An exposed aromatic ring surrounded by polar groups poses a double problem for a binder. The ring calls for a nonpolar cover, while the amides, carboxylates and backbone atoms around it need hydrogen-bonding partners or continued access to water. Such a site, formed by a loop and its neighboring helices and strands, lies on a type II toxin-antitoxin system RelE/ParE family toxin from Faecousia. The binder here is a nanobody (VHH) of 117 residues. All structures and binding outcomes described below are computed predictions, not measurements.

The target sequence is: MSTQVVFTGTAKNDLREIAVHLAKRSGSRELAVRFVRELQEQTAILAQFPESGAFPQDRMLKSSGFRFLTHKDYLLFYRYERAEGRVYIMAIFHGRRDYLRVMQQYL

The starting nanobody is: QLQLVESGGGLVQAGGSLRLSCTASGSIGAAGWFRQGPGKEREFVAVIDASGGKIYYVDSVKGRFTISRDNAKNTLYLQMNSLKSEDTAVYYCAAKRAGPDDRTDYWGKGTRVTVSS

Folding the sequences together gives this model.
Amino acid sequence: MSTQVVFTGTAKNDLREIAVHLAKRSGSRELAVRFVRELQEQTAILAQFPESGAFPQDRMLKSSGFRFLTHKDYLLFYRYERAEGRVYIMAIFHGRRDYLRVMQQYL
Amino acid sequence: QLQLVESGGGLVQAGGSLRLSCTASGSIGAAGWFRQGPGKEREFVAVIDASGGKIYYVDSVKGRFTISRDNAKNTLYLQMNSLKSEDTAVYYCAAKRAGPDDRTDYWGKGTRVTVSS
């Protein structure tokens, strides 16, 4: 049975903000929708292979079980809760940002 | 208990092609190819679901790589065309055992692909 992928409220809000930002910057609602769909498709890989993401270099985040995927300069940070059979998408943001600052709320 | 053995890696010039194979010791469900380049974290390359109906590729390989499977041989393939130096990596096969409640990922030891310019 596949692992269930769950978006946190924060991650859902991140997707919304990314969509709005991309639509404004590009002038294309279609590009923004396609990009959000691409991000969601990346999380579908985690339903099949929840341990496929990279570990962050920060030791506290790594020891807390955080991993991430990269898609077109965006980072999708998640945790795999093996006992629950669930992956929680915790945050989604552009890789130019300081991930320690973004993820500090979970430390 | 599921064993996965990759083969088909080697040295190839840019623009060339290679076909990787992954033979499993038993029936496999969802399966995929992952790679780890020098000094980099492992990344997914291609995944095919248990039904064979859904296939996913990382953007950098779309149009160049094709994943396929042969269930009669318990074998997964990756056809790699138009190879680039950035494709240099150890390529790993990963799979689930066939069946409903297998949450364990099985991994091969990897096969080395080197793309020279």

Numbering runs sequentially along each chain, not by an antibody scheme. In the starting model, binder residues F34, V47, A94 and D105 gather around target F49, and binder F44 rests on target Q42 and I45. Binder K96 and R103 donate hydrogen bonds to the backbone of target Q48 and R82, respectively.

The first variant carries D105->K, in the binder's CDR3 loop. The aspartate lies against target F49, close to the like charge of target E51. This variant comes out behind in the prediction and is dropped. It has no reliably modelled pose, which suggests that simple charge pairing with target E51 is a poor guide to this position.

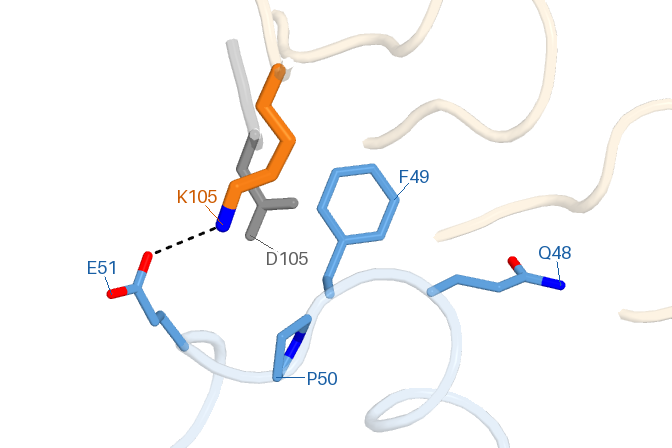
D105->K beside target Q48, F49, P50 and E51, with the old side chain in gray, the new one in orange and target residues in blue. In every panel, a dashed line is a polar contact in that particular model; some don't hold up in repeat predictions, and the text doesn't count them.

A31->F enlarges a CDR1 alanine that only grazes target F49. The prediction is essentially unchanged, and alanine stays. The new ring also just brushes target F49, although binder A30 gains contact with that residue and binder Y56 with target A44 and I45. Additional contacts evidently need not add up to a predicted gain.

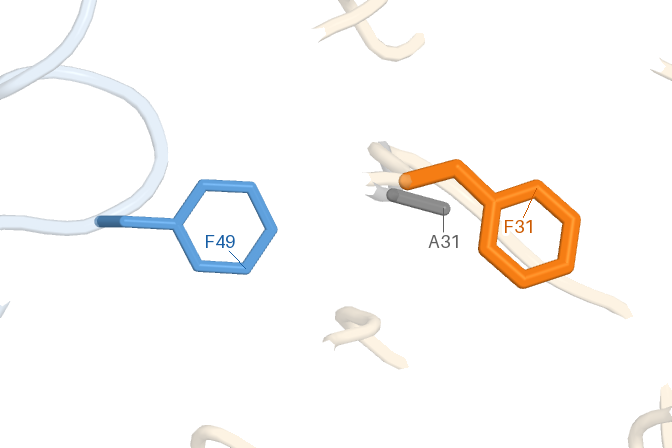
A31->F beside target F49.

D105->V replaces the acid that sits on target F49, near target E51, with a small hydrocarbon. The variant ties with the starting design in silico and is set aside. Valine still touches the ring, but binder A94 loses it, and binder F44 leaves target Q42. These losses may cancel any relief from charge repulsion.

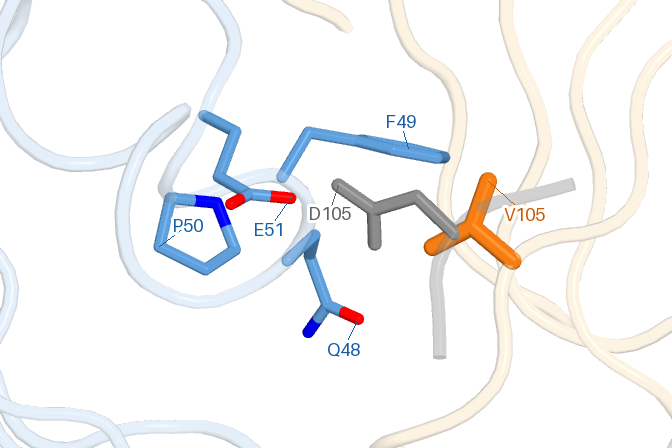
D105->V with target Q48, F49, P50 and E51.

Just beyond CDR2, Y56->K alters a tyrosine in marginal contact with target A44. The modelled interaction holds steady, and the mutation is not kept. Lysine only skims target E41 and A44, probably too loosely for a useful ion pair. Elsewhere, binder R103 gains a backbone hydrogen bond to target Y80, while some packing on target Q42 and Q48 disappears.

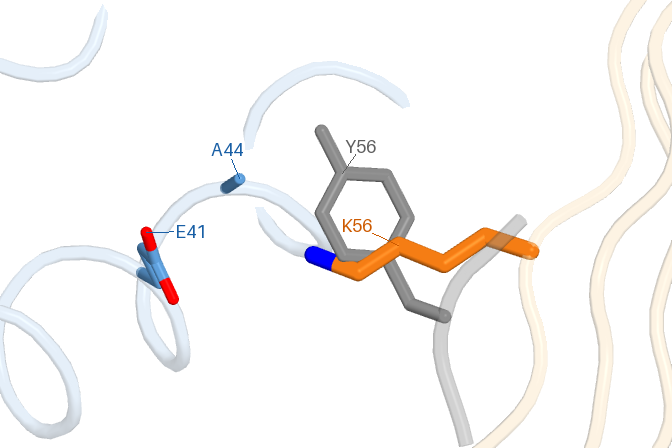
Y56->K with target E41 and A44.

G32->F puts a ring on a glycine at the end of CDR1, at the fringe of target F49. The result is a predicted loss, so glycine remains. No dependable pose emerges; a likely explanation is that the added side chain takes space the target's own ring needs.

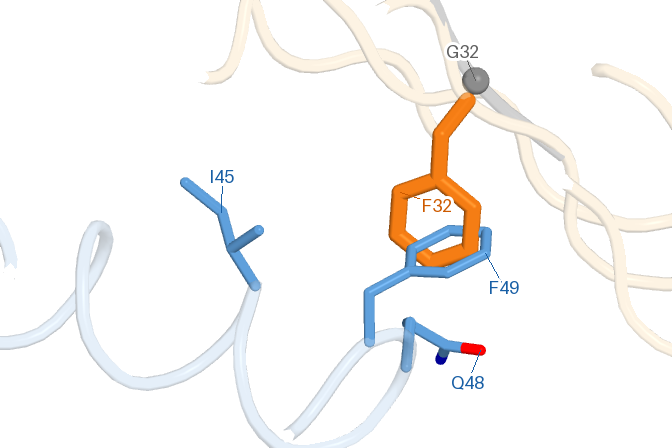
G32->F laid onto the earlier design's pose, with target I45, Q48 and F49.

D101->W changes a CDR3 aspartate that has no persistent contact with the target. The variant underperforms in silico and is discarded. Its placement is uncertain, and the contacts do not explain the loss, though an altered loop shape is possible.

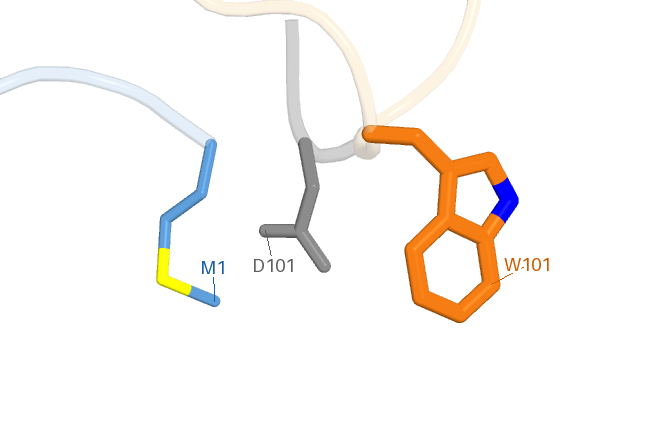
D101->W laid onto the earlier design's pose, with target M1.

In CDR2, D49->E adds a methylene to another aspartate without a regular partner on the target. This variant comes out ahead in the prediction and becomes the best design so far. Binder E49 now rests against target Q48, suggesting that the longer side chain spans a gap that aspartate cannot.

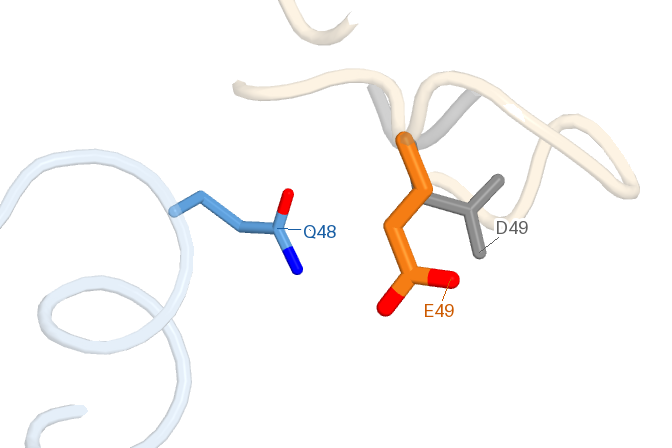
D49->E beside target Q48.

On that background, R103->T shortens a CDR3 arginine whose backbone hydrogen-bonds to target Y80 and R82. Its side chain lies along target R82 and bonds to the backbone of target R82 and A83. The predicted outcome is about even, and arginine is retained. Threonine keeps only the backbone hydrogen bond to target R82, so the arginine side chain seems to contribute less than its contacts imply.

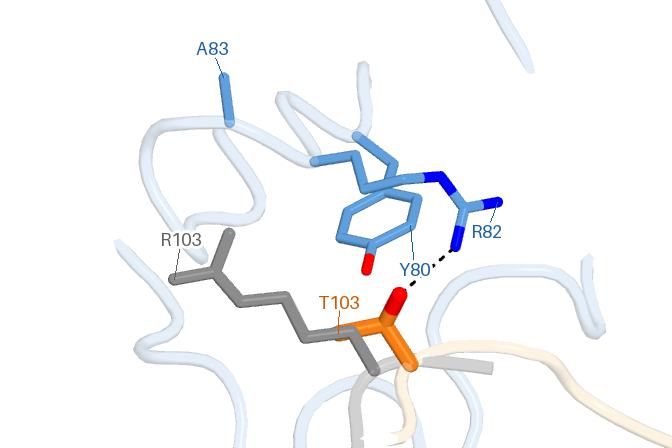
R103->T with target Y80, R82 and A83.

E49->N exchanges the binder glutamate that touches target Q48 for a shorter, neutral amide. The modelled interaction gets much weaker, and glutamate stays. The variant cannot be placed with confidence. Since aspartate and asparagine both trail glutamate, reach probably matters, and the loss of charge may add to the cost.

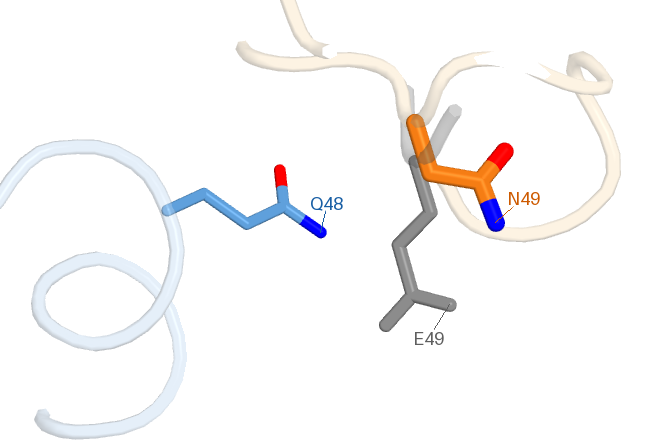
E49->N beside target Q48.

At the base of CDR3, A94->K replaces a methyl group that sits against target F49. A large predicted loss follows, and the mutation is rejected. No convincing pose is found, plausibly because lysine brings both bulk and a charge that is costly to bury beside the ring.

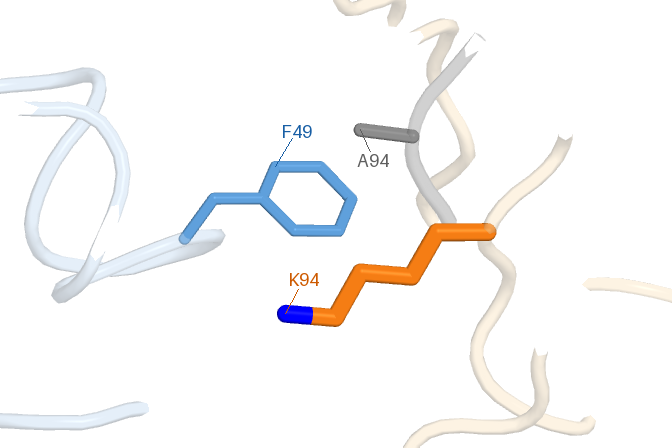
A94->K beside target F49.

G32->K gives a long, charged side chain to the binder glycine bordering target F49. The variant falls far behind the best design so far in the prediction and is not pursued. As with phenylalanine here, the binding geometry is unresolved, hinting that size matters more than the kind of chemistry.

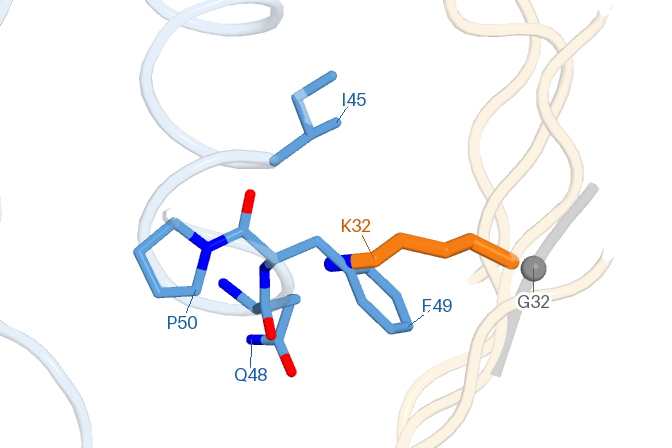
G32->K laid onto the earlier design's pose, with target I45, Q48, F49 and P50.

D105->E lengthens the binder aspartate that, in the current model, touches target F49 and hydrogen-bonds to the backbone of target E51. The modelled interaction gets stronger, and the mutation is carried forward alongside D49->E. Glutamate preserves both contacts and also lies against target E51. The like charges remain close, so a better fit apparently outweighs their repulsion.

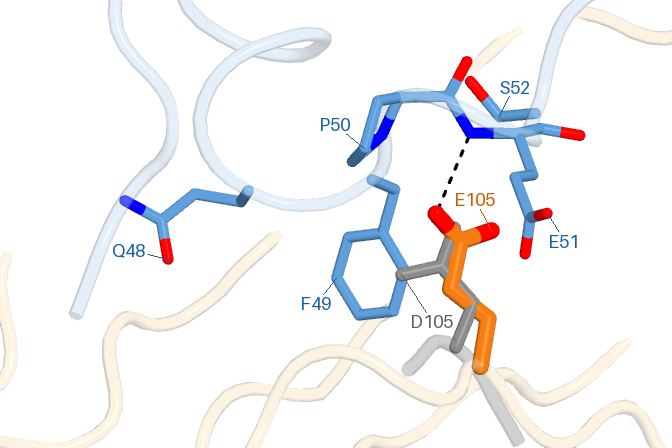
D105->E with target Q48, F49, P50, E51 and S52.

G32->M places a flexible, nonpolar chain where glycine makes glancing contact with target F49. It underperforms by a wide margin in silico, leaving glycine in place. Again there is no trustworthy pose. With aromatic, charged and flexible nonpolar replacements all losing, crowding is the simplest reading, although the backbone may also need glycine's freedom.

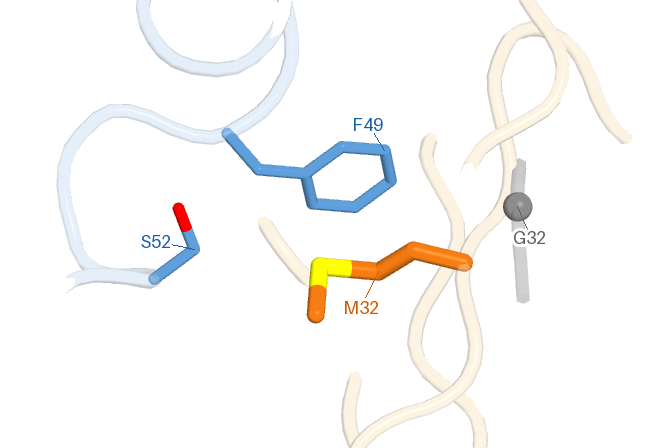
G32->M with target F49 and S52.

A95->G removes the methyl from a CDR3 alanine that scarcely reaches target F49. The prediction shows neither gain nor loss, and the best design so far stands. Glycine makes the same faint contact, so the methyl appears dispensable.

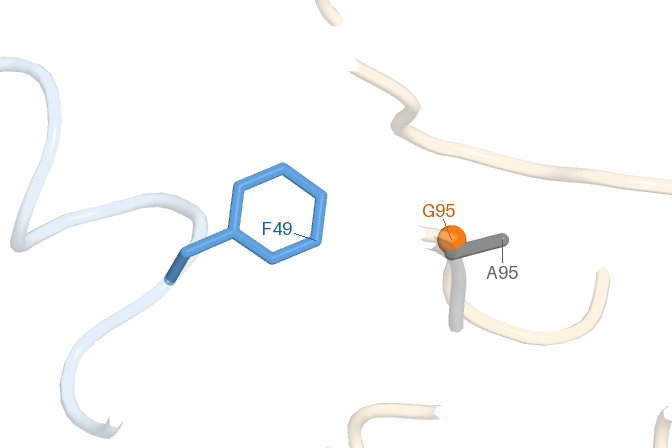
A95->G beside target F49.

E105->K reverses the charge of the binder glutamate that contacts target F49 and E51 and bonds to the latter's backbone. The predicted loss is large, and glutamate is kept. Lysine once more yields no credible pose. It cannot accept a hydrogen bond from the backbone, but neither can the tolerated valine, so its positive charge or greater length is probably a liability in itself.

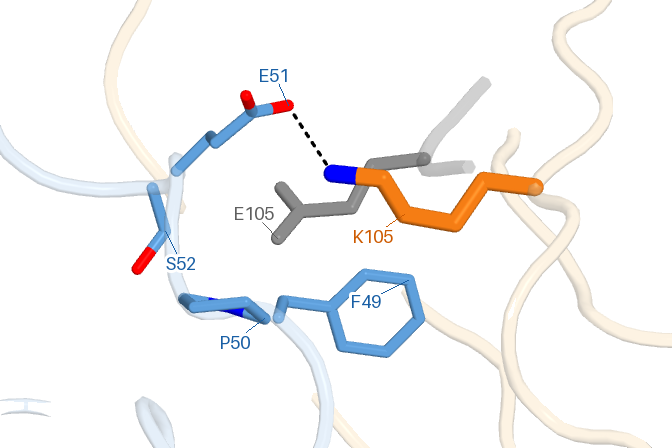
E105->K with target F49, P50, E51 and S52.

A95->I installs a larger, branched side chain at the binder alanine on the margin of target F49. This variant outperforms the best design so far in silico and replaces it. Isoleucine still hardly meets the ring, so direct contacts do not account for the gain. It may instead steady the base of CDR3.

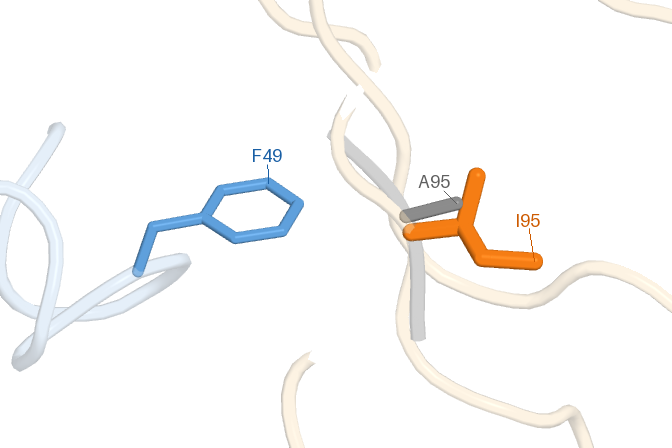
A95->I beside target F49.

The best design overall combines D49->E, D105->E and A95->I. It comes out far ahead of the starting nanobody in the prediction, and its interface is modelled with moderate confidence.

Its sequence is: QLQLVESGGGLVQAGGSLRLSCTASGSIGAAGWFRQGPGKEREFVAVIEASGGKIYYVDSVKGRFTISRDNAKNTLYLQMNSLKSEDTAVYYCAIKRAGPDDRTEYWGKGTRVTVSS

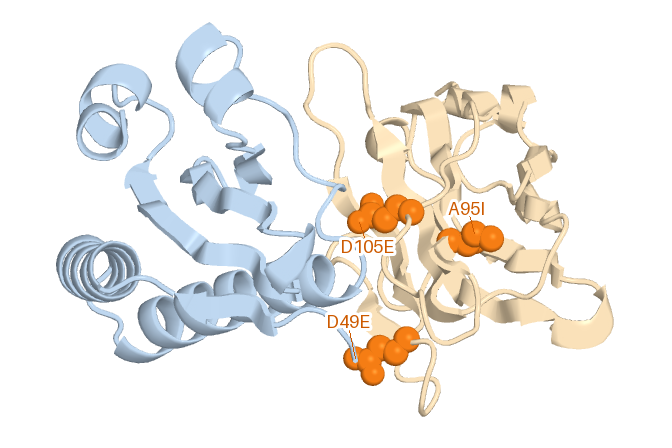
The whole final complex, with the target in pale blue, the binder in pale orange and the side chains that differ from the start as orange spheres.

Against this target, the predictions favor a close, largely nonpolar enclosure for target F49, supplied by binder A30, F34, V47 and A94 together with K96 and E105. Binder F34, F44, V47 and Y56 cover target I45 on the adjoining helix, while binder W107 meets target S52 and binder E41 meets target F68. The polar anchors mostly address the target's backbone: binder R42, K96, R103 and E105 bond to it at target S52, Q48, R82 and E51, respectively. Many of these binder positions are never varied, so their roles rest on the modelled structure alone.

Among the binder positions tested, the predictions favor glutamate at 49, where it reaches target Q48, glutamate at 105, where it fits the target loop despite a nearby like charge, and isoleucine at 95, perhaps as internal support. Positions 31, 56 and 103 tolerate the replacements tried without benefiting. The changes to avoid are a shorter side chain at 49, tryptophan at 101, lysine at 105, and bulky replacements for binder G32 or A94, whose small size appears to leave room for the target's aromatic ring.